Substitutions in an antibody Fv against ZapA

The target, cell division protein ZapA from Cytophagia: MSQKLPCNIILGIQALALKVQPEEEFCVRKAAKLVNELVKYYEKKTNQTDPGTVMAMVALDLAMCGIKFDNELDEHLHQTQTKNSELLELINSFSN

The starting Fv, numbered sequentially along each chain: VH: QVQLLQSGAELVRPGSSVKISCKASGYDFDDYLMHWVKQRPGQGLEWIGQIKPYNGNAHYNGNFRDKATLTADKSSSTAYMHLSSLTSEDSAVYFCARMAYDEPYLDYWGQGTLVTVSA VL: DIQMTQSPASLSVSVGETVTITCRASENINEILIWYQQKQGKSPQLLVYAASYLADGVPSRFSGSGSGTQYSLKINSLQSEDFGSYYCQHYANGEITFGAGTKLEIK

Folding the sequences together gives this model.
């Protein structure tokens, strides 16, 4: 049983006190880097430096990415199902 | 090797101003926060403010908002602190120190810059 | 604004003794507490982060502990190189708060 590790990351200027399983530490630190890159992007793009406003933009961006990814997965599943049905019809057309 | 190298000691008159430099090397300057800390002789540490080097956005201790101005020059990897309207209370050693986004501690410190305000 | 109350202000002890320095926060700081050592004429150096985790290269005779509002730094079997000043630190909302410091002197 692994001991949890401290992971007191800074998002923008806000410290977030976390304790994480060792196997999750890489993912949490990588996610924090992504958030901070988006903070940097939105501060530059909008000339907005208020931490709360910038973080709201980051949260919306990440939420939109999640929704778009989910929609793409649904479309891929539909295309796969359609192609499977087309192949099955083709196979059946050769049998009596 | 991470290094923060500060400008040399300053002897200045009351009412004047001074600009202290802190040149960073051995790391990507834009990837860390830079803090400034004051220490008067025989006294403890007093936080002045922090700056994001990549865009120059700074946050100050309220006691220093009218005293200190923090800037950064990305092309030279150098942070600066300008102190205005100097009095004897500003006589101190001033440190720059960097903070990673991984944990909220100051891992590397400059060697300190002594400012002496004397008539 | 979070206040950090550090005690004692100074301590006169002999090599080989055990010392404890405390830092009390005005509110829960969720173990975001750091300890520094500063030898005379030098810059501070990191000792402990996250209340209880030793920085690389720090001897095991140092230990940090605490939670909530009450935190301690303990030095077992004090060595001659341990004399100097010690500071606790918290970080919140873009601001650093230092304790007032503890000066550790040889008796």
């Amino acid at each position: 049983m692994s001991q949890k590790l401290p992971c007191n990351i800074i998002l923008g200027i806000q410290a977030l006190a976390l304790k994480v399983q060792p196997e999750e530490e890489f993912c949490v630190r990588k996610a924090a880097k992504l958030v901070n890159e988006l903070v940097k992007y939105y501060e530059k793009k909008t000339n907005q430096t208020d931490p709360g406003t910038v973080m709201a933009m980051v949260a919306l961006d990440l939420a939109m990415c999640g929704i778009k990814f989910d929609n793409e997965l649904d479309e891929h599943l539909h295309q796969t199902q359609t192609k499977n049905s087309e192949l099955l019809e083709l196979i059946n057309s050769f049998s009596n | 090797q991470v290094q923060l190298l500060q400008s040399g000691a300053e002897l200045v008159r009351p009412g004047s101003s001074v600009k202290i430099s802190c040149k960073a090397s051995g790391y990507d300057f834009d990837d860390y926060l830079m803090h400034w800390v004051k220490q008067r002789p025989g006294q403890g540490l007093e936080w002045i403010g922090q700056i994001k080097p990549y865009n120059g956005n700074a946050h100050y201790n309220g006691n220093f908002r009218d005293k200190a101005t923090l800037t950064a020059d990305k092309s030279s990897s150098t942070a600066y602190m300008h102190l205005s309207s100097l009095t004897s209370e500003d006589s101190a050693v001033y440190f720059c120190a960097r903070m990673a986004y991984d944990e909220p501690y100051l891992d590397y410190w400059g060697q300190g810059t002594l400012v002496t305000v004397s008539a | 604004d979070i206040q950090m109350t550090q005690s004692p202000a100074s301590l006169s002890v002999s090599v080989g003794e055990t010392v404890t320095i405390t830092c009390r926060a005005s509110e829960n700081i969720n173990e975001i507490l750091i300890w520094y050592q500063q030898k005379q004429g030098k810059s501070p150096q990191l000792l402990v982060y996250a209340a209880s985790y030793l920085a690389d290269g720090v001897p095991s005779r140092f230990s940090g502990s605490g939670s909530g509002t009450q935190y301690s730094l303990k030095i077992n079997s004090l060595q001659s190189e341990d004399f100097g000043s010690y500071y606790c630190q918290h970080y919140a909302n873009g601001e650093i708060t230092f304790g007032a410091g503890t000066k550790l002197e040889i008796k």

All structures and binding outcomes here were predicted computationally, and none was measured.

1. With VH L33→A, A58→T and M99→Q plus VL Y53→I, predicted binding came out weaker than for the starting design, which remained the parent. VH L33, M99 and Y101 had all rested against target I10. A33 no longer reached it, Q99 only grazed it, and Y101 lost its hold on both I10 and target N36, which may explain the drop. VL I53 still met target P6, and VH 58 made no lasting contact either way.

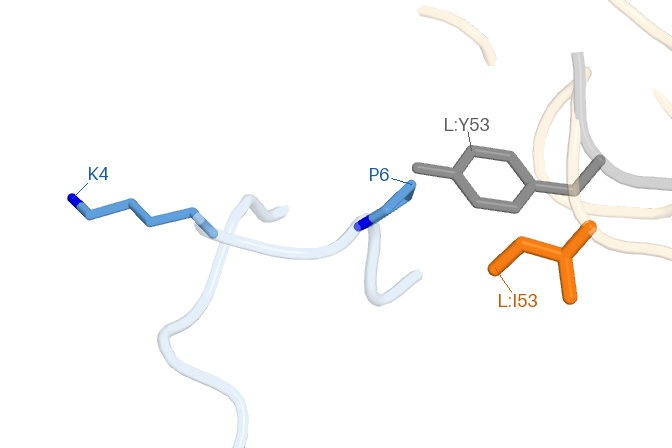
VL Y53→I near target K4 and P6, with the old side chain gray, the new one orange and target residues blue. The close-ups each come from a single predicted structure, whose polar contacts are dashed; the description keeps to bonds found in a majority of the models.

2. The way I read the prediction, VL I32→T with A50→L was a large loss for binding. I32 had lain against target N8 and A17, and A50 against P6. The variant could not be placed reliably, so I can only infer that it removed useful nonpolar surface or crowded P6.

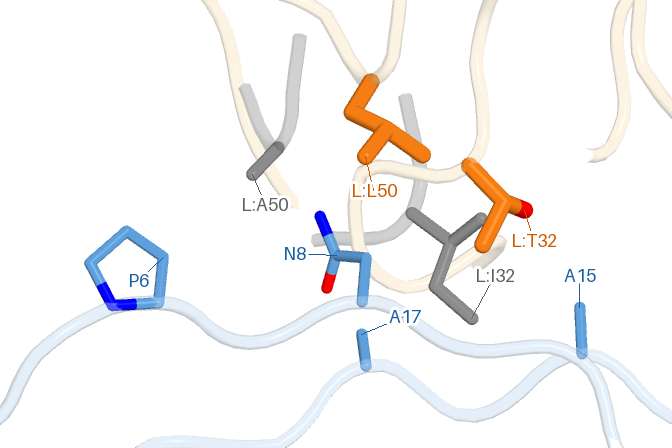
VL I32→T and A50→L beside target P6, N8, A15 and A17.

3. What VH Y54→E with VL Y91→W did to modelled binding was reduce it sharply, leaving no dependable pose. Y54 had leaned on target K40 and hydrogen-bonded to E43, where a glutamate would risk repulsion. Y91 had covered target I10 and A15 and bonded to the I13 backbone, using a hydroxyl that tryptophan lacks.

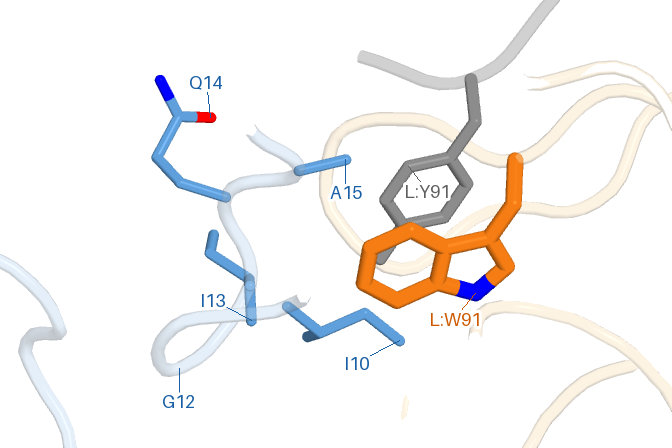
VL Y91→W with target I10, I13 and A15.

4. As a result of VH K52→F and N55→I, predicted affinity fell steeply. Both CDR-H2 residues had engaged target E43, K52 through a salt bridge and N55 through a hydrogen bond. No trustworthy complex emerged, perhaps because that carboxylate lost both partners at once.

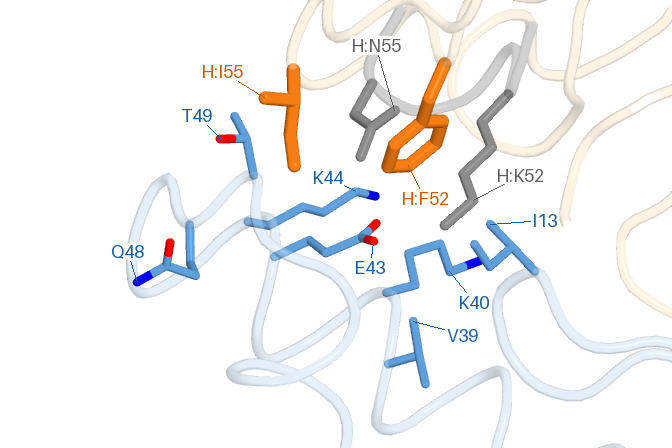
VH K52→F and N55→I around target K40, E43 and T49.

5. Modelling VH E103→L with VL G94→W suggested much poorer binding. E103 had hydrogen-bonded to target N8, and G94 had paired backbone to backbone with target I13. The new pose was uncertain, but tryptophan could well have disrupted that close approach in CDR-L3.

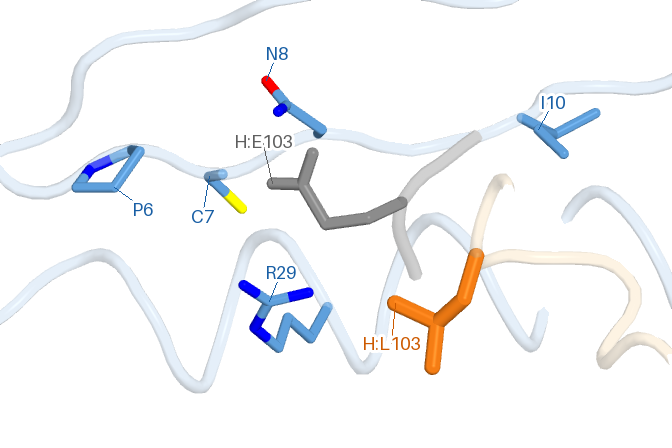
VH E103→L near target N8, I10 and R29.

6. Per the model, binding after VH D30→E and Y101→S moved far downward. Y101 had covered target I10 and N36, whereas serine offered only a backbone hydrogen bond to N36. New bonds from VH E30 to target K40 and VH D102 to I10 did not compensate. Lost side-chain bulk in CDR-H3 was a plausible cause.

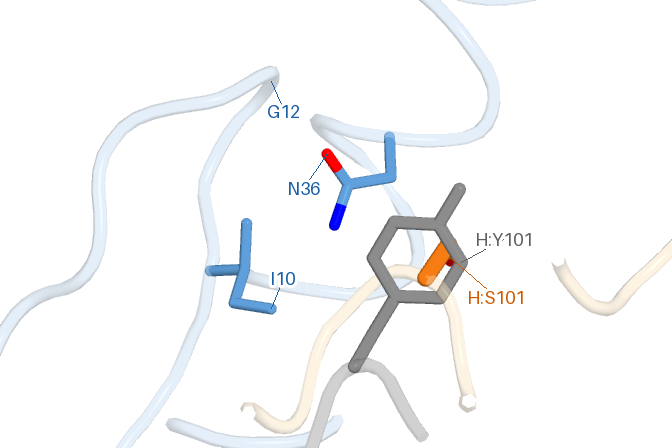
VH Y101→S with target I10, G12 and N36.

7. With VH E103→L and VL N30→E, Y53→I and N93→M, predicted binding came out stronger, and this became the parent. L103 gave up the hydrogen bonds to target N8, while I53 stayed on P6. VL E30 settled against target A17 and M93 against I13 and Q14, where the asparagines had hardly reached. VH D30 and D31 gained bonds to target K40, and D102 replaced Y101 in pairing with the I10 backbone. Better coverage by the longer VL side chains may have helped, though no substitution was isolated.

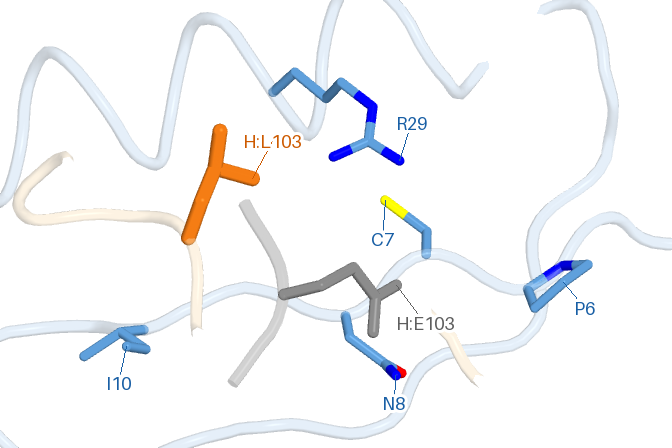
VH E103→L beside target P6, N8, I10 and R29.

8. As I read the prediction, VH Y101→L with VL A50→G was roughly a non-event for binding, and neither was kept. Leucine still lay against target N36, although without the backbone hydrogen bond, and A50 had only brushed target P6 and N8. An aromatic ring at VH 101 thus seemed dispensable in this parent.

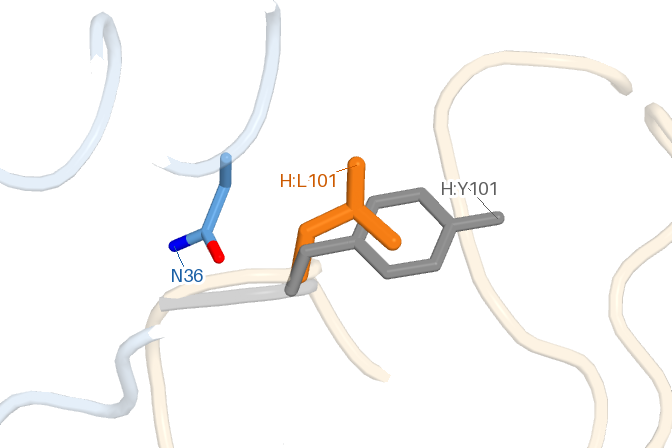
VH Y101→L next to target N36.

9. What VH Y54→S with N57→A did to predicted binding was cut it severely. Y54 had stretched along target K40, E43 and K44 and hydrogen-bonded to E43, while serine reached only K40. A57 also lost N57's contact with target T49. The smaller side chains probably left too much of this helix and the following loop uncovered.

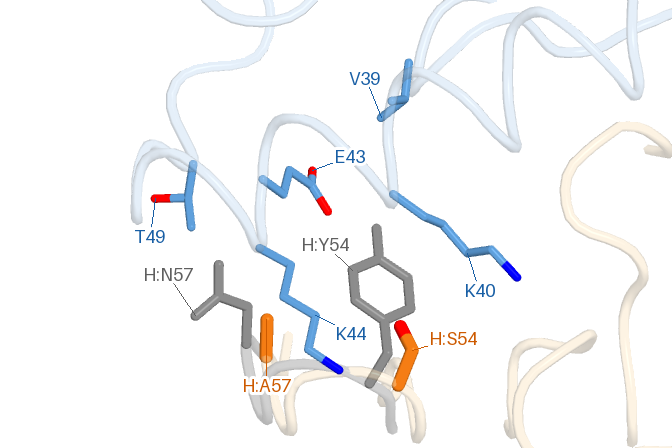
VH Y54→S and N57→A facing target K40, E43, K44 and T49.

10. As a result of VH Y101→F and D102→T plus VL A50→V and Y91→L, computed affinity decreased greatly, with no convincing pose. D102 had formed a salt bridge with target K33, and Y91 a hydrogen bond to the I13 backbone. Neither replacement could supply that chemistry, making them likelier causes than the mild change beside target N36 or the larger valine near P6.

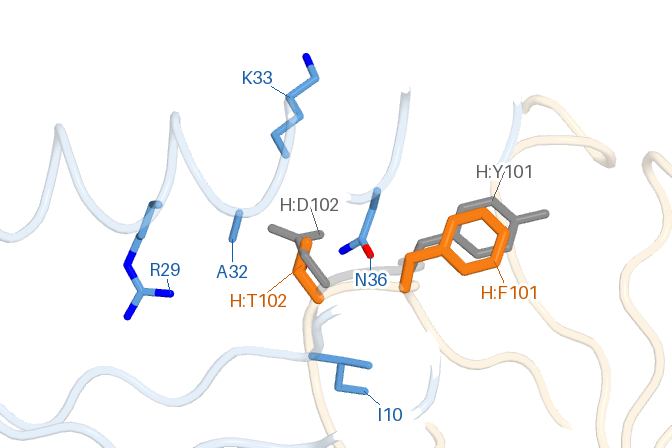
VH Y101→F and D102→T with target I10, A32, K33 and N36.

11. Modelling VH K52→G and Y54→N with VL I32→N and I53→L suggested far poorer binding and gave no reliable placement. The VH pair removed the charge facing target E43 and the ring lying along K40 and K44, while N32 put a polar group where isoleucine had met A17. Any of these could have mattered more than the conservative swap beside target P6.

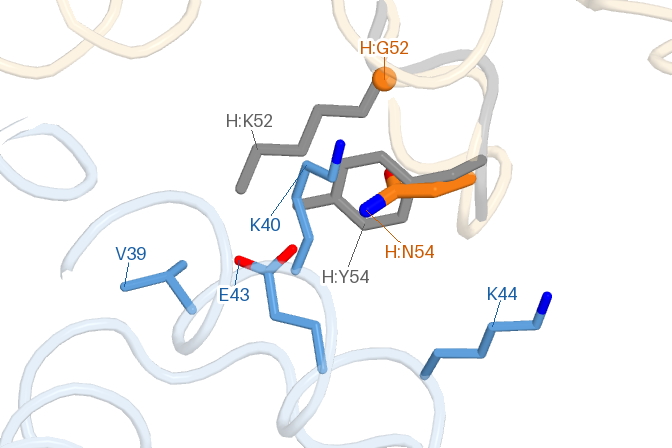
VH K52→G and Y54→N near target K40, E43 and K44.

12. Per the model, binding after VL A50→S and Y91→E moved steeply downward, and the pose became unclear. Since A50 had only skimmed the target, I suspected E91, which would put a charge against nonpolar target I10 and A15 in place of a ring.

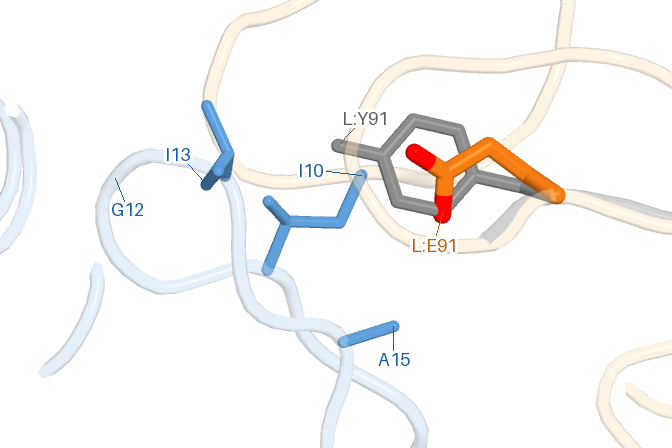
VL Y91→E beside target I10, I13 and A15.

13. With VH L33→A and N55→I, predicted binding came out stronger, and both were carried forward. Position 33 had no lasting target contact before or after, while I55 traded a hydrogen bond to target E43 for close contact with it. K52 remained to pair with that charge, which hinted that its loss had been the bigger problem in trial 4.

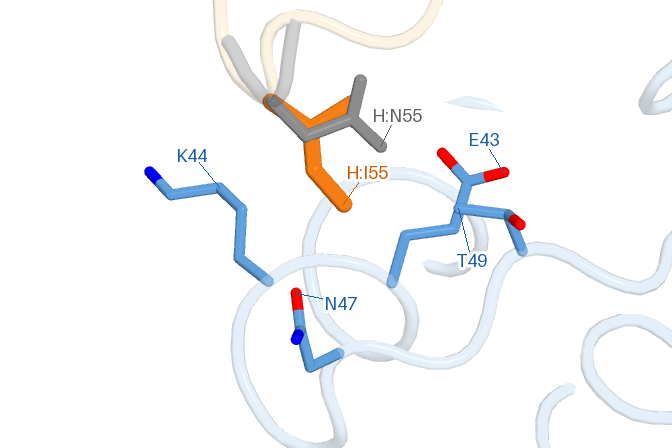
VH N55→I with target E43, K44, N47 and T49.

14. The way I read the model, VH M99→R with VL E31→G was a gain for binding, and this became the parent. R99 just grazed target I10, which M99 had no longer held. G31 gave up a salt bridge to target K19 and a backbone hydrogen bond to N8, and VH Y101 lost its bond to N36. These contacts did not explain the gain.

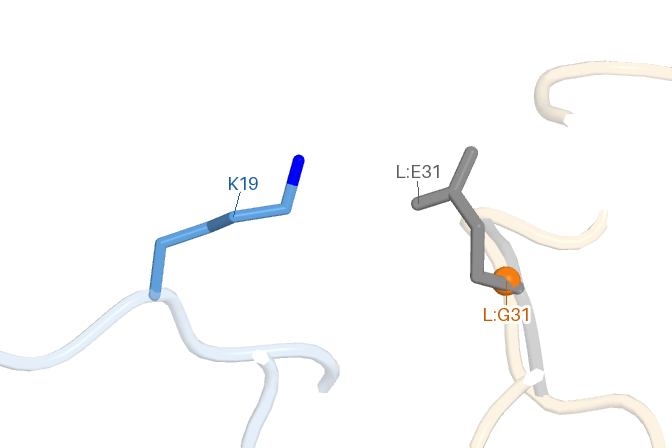
VL E31→G near target K19.

15. What VH Y54→F with VL G31→N, S52→R and Y91→K did to predicted binding was reduce it drastically, with no credible pose. Phenylalanine lacked the hydroxyl for target E43, and lysine brought a charge to the I10, I13 and A15 patch. VL G31 and S52 had been marginal contacts, so I suspected the tyrosine replacements.

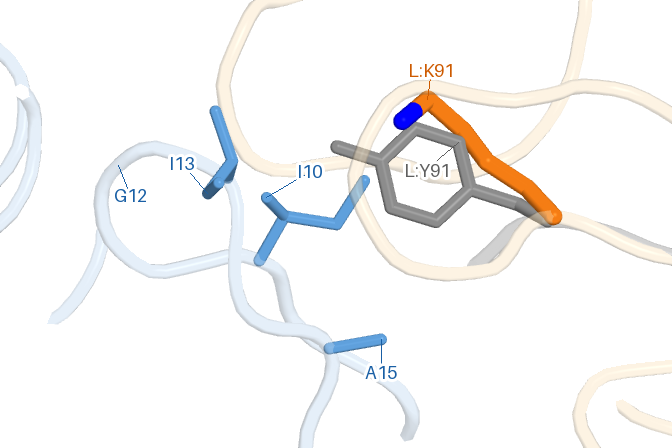
VL Y91→K, overlaid on the parent's pose, with target I10, I13 and A15.

The best design came from trial 14 and was predicted to bind far better than the start: VH: QVQLLQSGAELVRPGSSVKISCKASGYDFDDYAMHWVKQRPGQGLEWIGQIKPYIGNAHYNGNFRDKATLTADKSSSTAYMHLSSLTSEDSAVYFCARRAYDLPYLDYWGQGTLVTVSA VL: DIQMTQSPASLSVSVGETVTITCRASENIEGILIWYQQKQGKSPQLLVYAASILADGVPSRFSGSGSGTQYSLKINSLQSEDFGSYYCQHYAMGEITFGAGTKLEIK

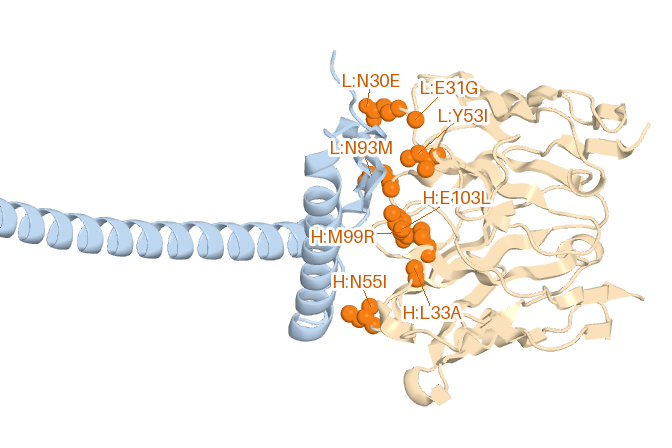
The final complex, with the target pale blue, the binder pale orange and side chains differing from the start as orange spheres.

The predictions favored a binder spanning two surfaces of ZapA. On the helix, they favored VH K52 opposite target E43, VH Y54 along K40, E43 and K44, and nonpolar VH I55 beside N57 at T49. Acidic VH D31 and D102 paired with target K40 and K33, and VH 101 seemed to need tyrosine or leucine bulk at N36.

On the strands and their connecting loop, the favored arrangement put VL Y91 over target I10, I13 and A15, with nonpolar VL I32 at A17, I53 at P6 and M93 at I13. Salt bridging to target K19 appeared optional. The predictions argued against replacing VH K52, VH Y54 or VL Y91, making VL 32 polar, or enlarging VL A50 or G94, although each of these was tried only alongside other substitutions.